Student: The binder covers a mostly helical face of its target, a winged helix-turn-helix domain-containing protein from Colwelliaceae.

The target is: MSLQRHKGKQQVTVMGSLSICKGSRQVKVDKQEVNLTSLEFNLLTLLMKHSPELLPRASIIKQLFHGAEHKQQVINIHISNLRKKLQHYSSGLSIQAMRGQGYYLVVEKSPL

The starting minibinder, our first template, is: ERLRELWRLRDRVADRLEADGDEEAYTSFEYAMASDEGLEAFVPDAPDGEEEYERVRRFMQTPEFQRRAREMKRRYAQ

Predicted structure:
């Protein structure tokens, strides 16, 4: 049962212009550091994990809010702010909504 | 640049409100600050830290802030 090595690990996940180091919680878009709230970072991590599949709204509530009802009402704001922060640095990243169902991350390829 | 500074201020205050457990203030702040338009009106002339946070909390008590929070809630409650 040794599927992963943990020594000196950098958990850097790269998806197009987006990179995330989970250990440091550092996010970069087109090699520029992007500051996210804790919720935005966790949200982005889930979106990347489910990409290209839909991240259901129920999953967001269950995994990120832990029953914190006050945050349910502002999910669309957190998504909107995260989307704006990513797109500020890269036109190839977007977060799309499926009305009433959830969200998914779109990473468009560079023409090159 | 300037927009990223405004976002950082918004993020700092939101994190503090959440940590303080003030759910109503957190929700109201999140709605009011959802739009980048006019964010500069909510930036206090104070260094980061306790003075910055207290000035923002004081501004949140004003009718101007409350009207904006209601307007943004209507916009984003779809």
């Amino acid at each position: 049962m040794s599927l992963q090595r943990h020594k000196g690990k950098q958990q850097v996940t790269v998806m197009g212009s987006l990179s995330i180091c989970k250990g440091s919680r550092q996010v970069k878009v087109d090699k520029q550091e992007v500051n996210l709230t804790s919720l935005e970072f966790n949200l982005l991590t889930l979106l990347m994990k489910h990409s290209p599949e839909l991240l259901p709204r129920a999953s967001i509530i269950k995994q990120l809010f832990h029953g914190a009802e006050h945050k349910q009402q502002v999910i669309n704001i957190h998504i909107s702010n995260l989307r704006k922060k990513l797109q500020h640095y890269s036109s190839g990243l977007s977060i799309q909504a499926m009305r009433g169902q959830g969200y998914y991350l779109v990473v468009e390829k560079s023409p090159l | 640049e300037r927009l990223r500074e405004l976002w950082r201020l918004r993020d700092r205050v939101a994190d503090r409100l959440e940590a303080d457990g003030d759910e109503e203030a957190y929700t109201s702040f999140e709605y009011a600050m959802a739009s980048d338009e006019g964010l500069e009106a909510f930036v206090p002339d104070a260094p980061d830290g306790e003075e910055e946070y207290e000035r923002v909390r004081r501004f949140m008590q004003t009718p101007e802030f409350q009207r904006r929070a209601r307007e943004m809630k209507r916009r984003y409650a779809q």

What does that surface offer?

Tutor: Hydrophobic V74 and I77 lie among polar residues, including lysines K71, K84 and K85. Every structure and binding effect we discuss comes from prediction rather than laboratory measurement.

Student: The first step is E30L, in the binder's second helix. Can it out-bind the template?

Tutor: Yes, by a wide predicted margin. The glutamate only grazes the target's I77, H78 and N81, whereas leucine packs against V74, I77 and H78. This greasy patch probably suits a hydrocarbon better than a charge. The variant becomes the template.

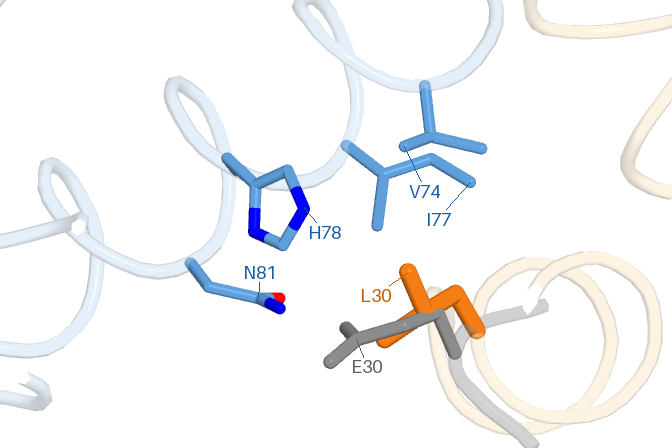
E30L near target V74, I77, H78 and N81, with the old side chain gray, the new one orange and the target's residues blue. In every panel, a dashed line is a polar contact in that particular model; the discussion ignores those that don't recur across predictions.

Student: True or false: D11E in the first helix, with Y76S in the fourth, binds less tightly than the template.

Tutor: True, far less tightly in the prediction, with no reliable pose. D11 touches the target's T37 and forms a salt bridge with K85, while binder Y76 rests on target N76 and I77. Glutamate lengthens the acid and serine removes the ring; either could be responsible.

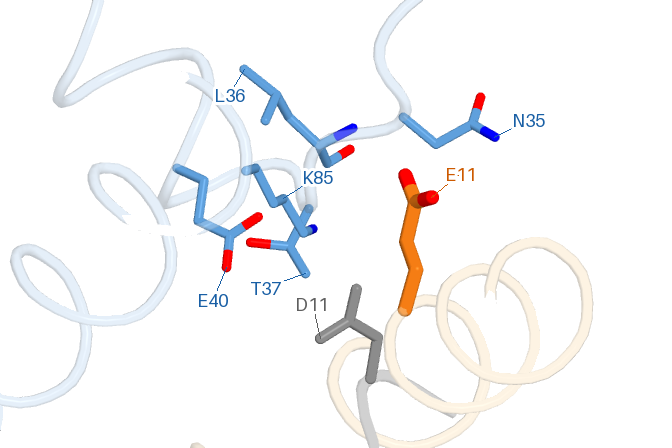
D11E near target T37, E40 and K85.

Student: Compare R10T plus Y76H with the template: which binds more tightly?

Tutor: The template is predicted to, by far. R10, in the first helix, packs against and hydrogen-bonds to the target's N81. Threonine has much less reach, and histidine offers target I77 a smaller, more polar ring. With no dependable pose, the blame cannot be divided.

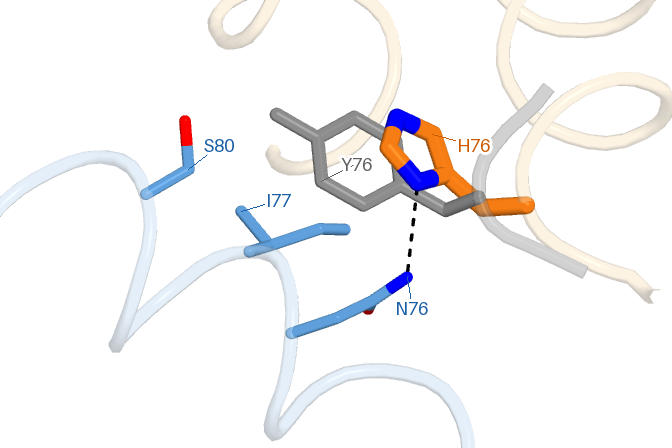
Y76H near target N76, I77 and S80.

Student: After E18R, in the first helix, how well does the binder bind?

Tutor: Probably less well than before. E18 forms a salt bridge with the target's K71, while arginine finds no stable partner. Binder D36 gains packing on target K84, but that apparently cannot replace the charge pair.

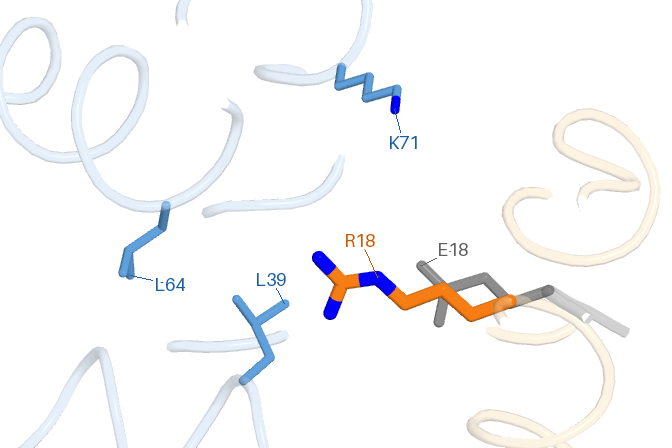
E18R near target L39, L64 and K71.

Student: Can R10Q out-bind the template?

Tutor: No, it is predicted to fall far short. Glutamine removes a positive charge near the target's K85, but loses arginine's contacts with N81. Binder R8 and D15 pick up contacts around target N35, T37 and S38, while binder Y26 loses its hydrogen bond to H78. Arginine may help seat the whole interface.

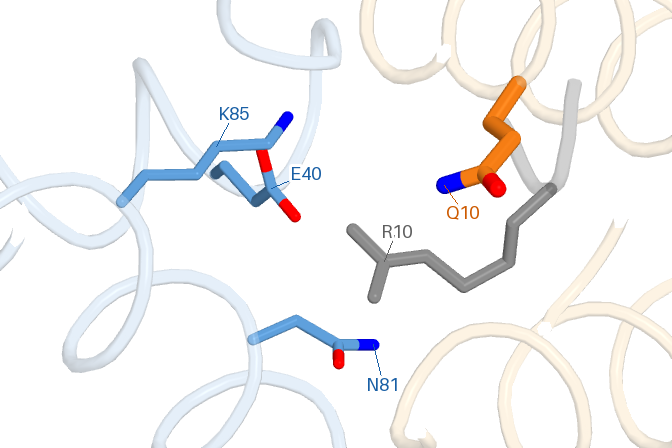
R10Q near target E40, N81 and K85.

Student: True or false: E18L, with T27V in the second helix, binds less tightly than the template.

Tutor: True, the model has it binding less tightly. Valine packs on the target's V74, which threonine only brushes, but leucine gives up the salt bridge to K71. The lost charge pair may outweigh the added packing, though this step cannot separate them.

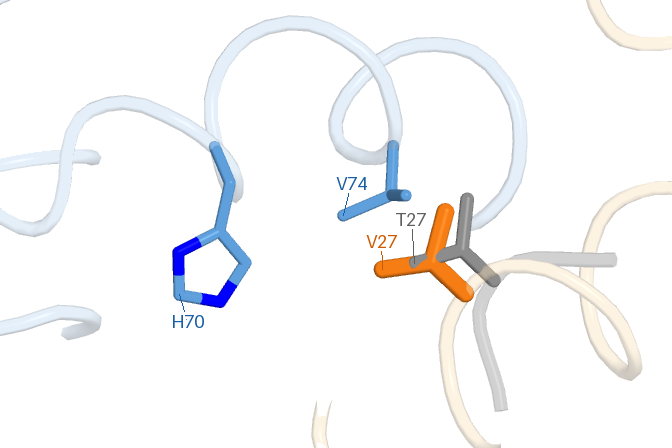
T27V near target H70 and V74.

Student: Which binds more tightly, the template or a variant with R8Y and R10L in the first helix?

Tutor: The template, by a large computed margin; the variant has no trustworthy placement. R8 hardly reaches the target's N35, whereas R10 engages N81, and leucine's side chain cannot hydrogen-bond. That makes R10L the likelier culprit, without clearing R8Y.

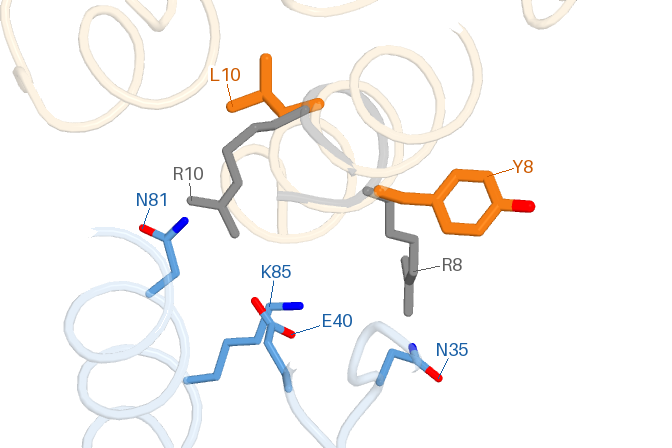
R8Y and R10L, laid onto the template's pose, near target N35, E40, N81 and K85.

Student: How well does it bind after Y26R in the second helix and S35A in a loop?

Tutor: Probably less well than before. Y26 hydrogen-bonds to the target's H78, but arginine holds no lasting contact, and binder L30 also loses its packing on H78. Serine and alanine both just skim target K84, so I suspect the missing tyrosine.

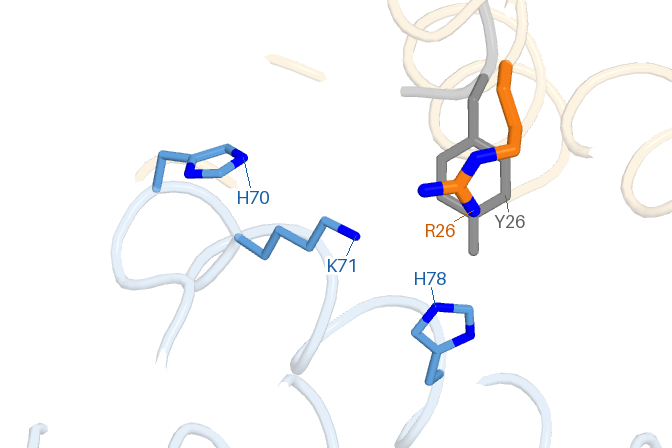
Y26R near target H70, K71 and H78.

Student: Can Y31S in the second helix, with A34W in the following loop, out-bind the template?

Tutor: No, the prediction falls far short and yields no convincing pose. Y31 covers the target's V74 and I77 and hydrogen-bonds to the backbone of Q73. A34 sits against I77, its backbone bonding to K84. Serine could leave a hollow, and tryptophan could crowd a tight spot.

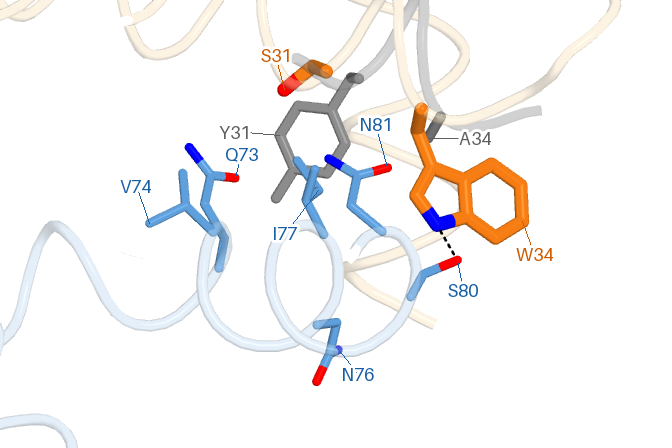
Y31S and A34W near target Q73, V74, I77 and N81.

Student: True or false: E23K in the second helix, with D36F in the loop, binds less tightly than the template.

Tutor: False; it is predicted to bind more tightly. Lysine packs on the target's H70, as glutamate does. Phenylalanine gives up the salt bridge to K84 and finds no steady partner. Elsewhere, binder L3, Y26 and T27 gain packing on target H88, K71 and H70 respectively, while binder W7 loses K84 and Y76 loses packing on N76. A small shift in seating may explain the gain, but neither mutation can be credited alone. Both join the template.

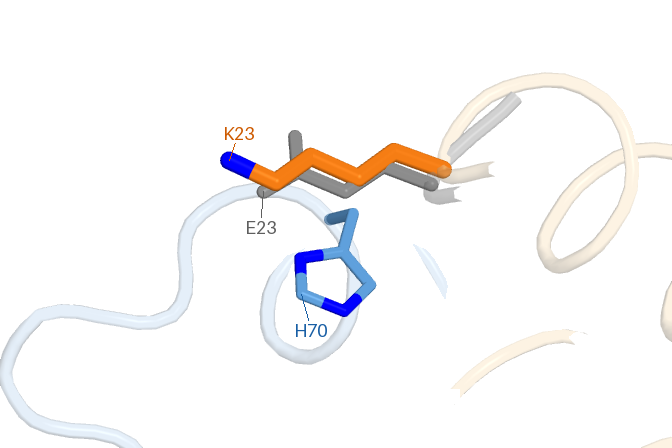
E23K near target H70.

Student: Compare L3H, in the first helix, with the template: which binds more tightly?

Tutor: The template does, by far, according to the model. Leucine lies against the target's H88, but the more polar histidine makes no persistent contact, and binder T27 slips off V74. That hydrophobic touch may steady the helix's end.

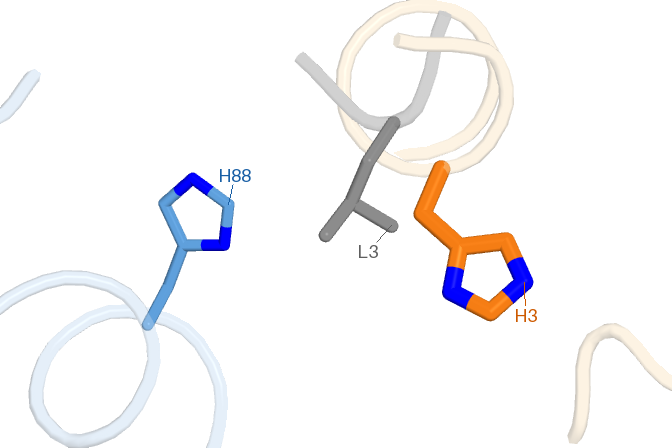
L3H near target H88.

Student: After A34F, how well does it bind?

Tutor: Probably far less well than before, with no credible pose. Alanine's backbone hydrogen-bonds to the target's K84. Phenylalanine has the same backbone, so its bulk is the likely problem, as may be true of tryptophan earlier.

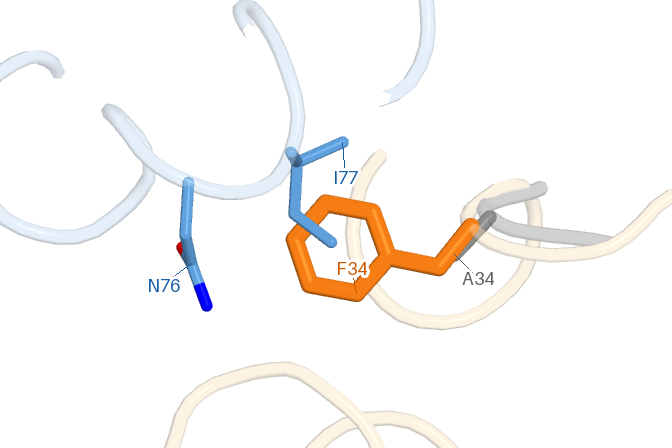
A34F, laid onto the template's pose, near target N76 and I77.

Student: Can Y31M out-bind the template?

Tutor: No, it falls far short in the prediction and cannot be placed with confidence. Methionine is hydrophobic, but lacks the flat ring that covers the target's V74 and I77 and the hydroxyl that can bond to Q73's backbone. Greasiness alone seems insufficient here.

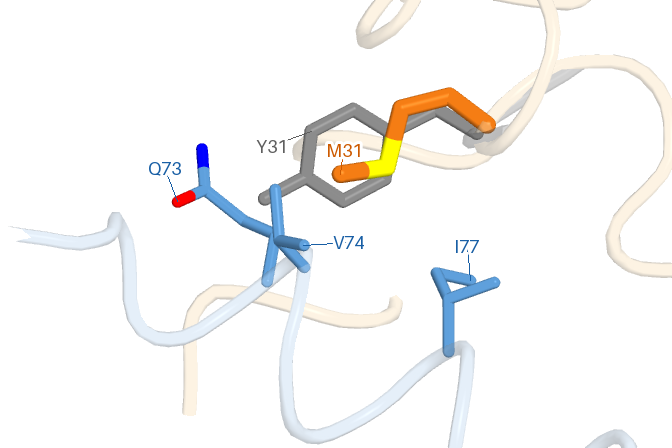
Y31M near target Q73, V74 and I77.

Student: True or false: E18L by itself binds less tightly than the template.

Tutor: True, and the predicted loss is large. Glutamate packs against and pairs with the target's K71, while leucine merely grazes H70. Binder L3 and T27 lose their packing too. With the arginine result, this suggests the negative charge matters.

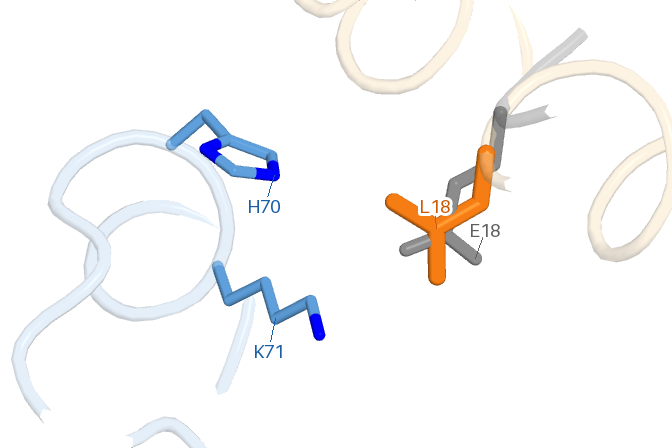
E18L near target H70 and K71.

Student: Which binds more tightly, the template or Y26L with A77Q, near the binder's C-terminus?

Tutor: The template is expected to, by a long way; the variant's pose is unresolved. Y26 packs on the target's H70 and K71 and hydrogen-bonds to H78, a bond leucine cannot make. Binder A77 scarcely meets target N76, so the tyrosine is the stronger suspect, though it is not tested alone.

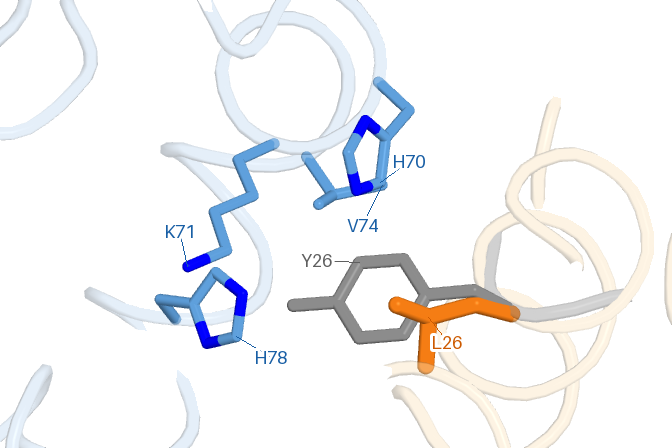
Y26L, laid onto the template's pose, near target H70, K71, V74 and H78.

Student: After E1D at the N-terminus, together with T27V, how well does it bind?

Tutor: Probably better than before. Valine keeps threonine's packing on the target's H70 and V74 and adds Q73, so a methyl may suit this spot better than a hydroxyl. Aspartate just brushes H88, where glutamate has no regular contact. Binder E18 and Y26 lose packing on K71. Valine is the plausible contributor, but is not isolated, and both mutations enter the template.

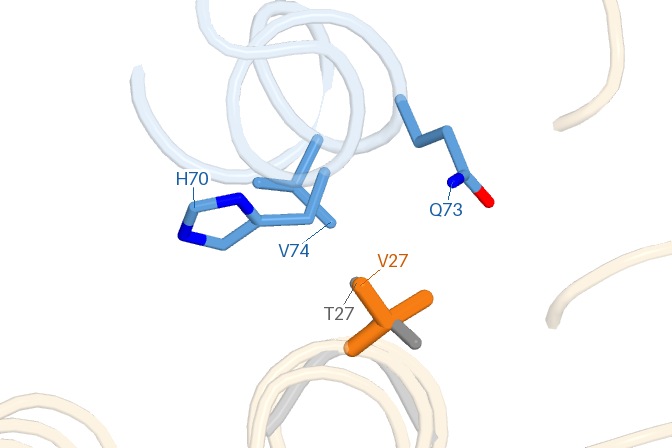
T27V near target H70, Q73 and V74.

Student: Can W7Y, in the first helix, plus K23D out-bind the template?

Tutor: No, it is predicted to fall far short, without a reliable pose. W7 spreads across the target's K85 and H88, and K23 lies on H70. Both replacements are smaller, and aspartate also reverses the charge, so either could undermine the packing.

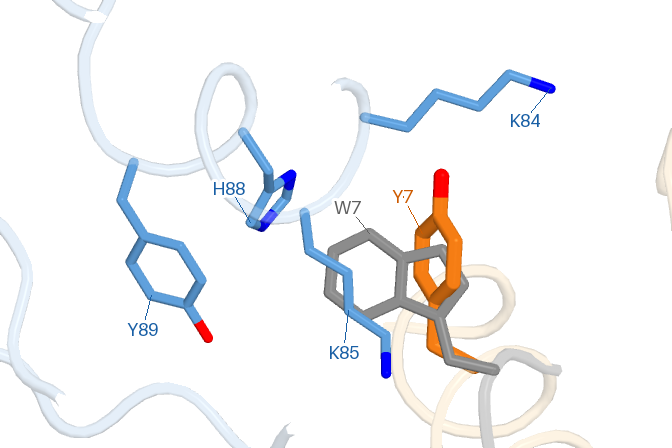
W7Y near target K84, K85, H88 and Y89.

Student: True or false: R10Q, made on this template, binds less tightly.

Tutor: True, far less tightly in the model. Glutamine keeps a hydrogen bond to the target's N81 this time, and binder W7 gains contact with K84, but arginine's packing on N81 is gone. The hydrogen bond alone appears insufficient; arginine's length or charge may matter, despite nearby target K85.

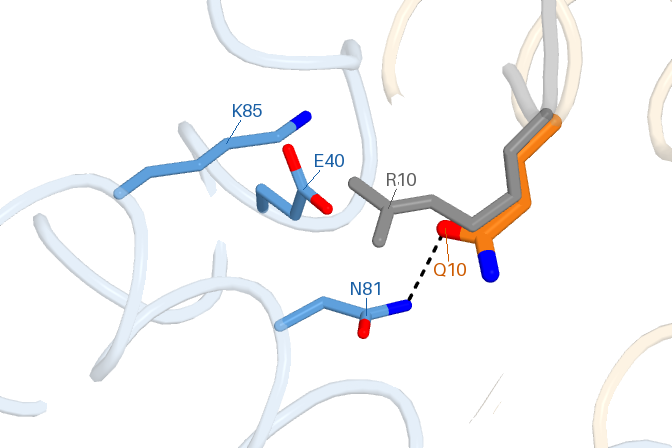
R10Q near target E40, N81 and K85.

Student: Which design comes out best overall?

Tutor: The template carrying E1D, E23K, T27V, E30L and D36F. It is predicted to bind far better than the start, with a confidently modelled interface.

Its sequence is: DRLRELWRLRDRVADRLEADGDKEAYVSFLYAMASFEGLEAFVPDAPDGEEEYERVRRFMQTPEFQRRAREMKRRYAQ

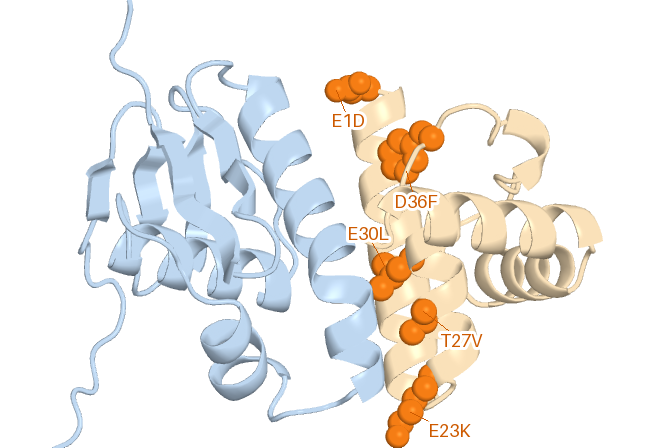
The final complex, target pale blue and binder pale orange, with side chains that differ from the start as orange spheres.

Student: So what does this target want from a binder?

Tutor: The predictions favor hydrophobic and aromatic cover around the target's V74, I77 and H78. Binder L30 has the clearest support, and Y31 adds both a ring and a hydrogen bond. Binder Y26, V27 and Y76 extend that cover, with K23 against H70, though their evidence comes from paired mutations.

Along the first helix, they favor leucine at 3 against the target's H88, arginine at 10 against N81, and an acid at 18 facing K71. Binder W7 and D11 also look worth keeping beside K85, with less certainty. The salt bridge from binder position 36 appears dispensable, at least alongside E23K.

They argue against bulk at binder position 34, a charged glutamate at 30, a shorter side chain at 10, and giving up the acid at 18 or the tyrosine at 31.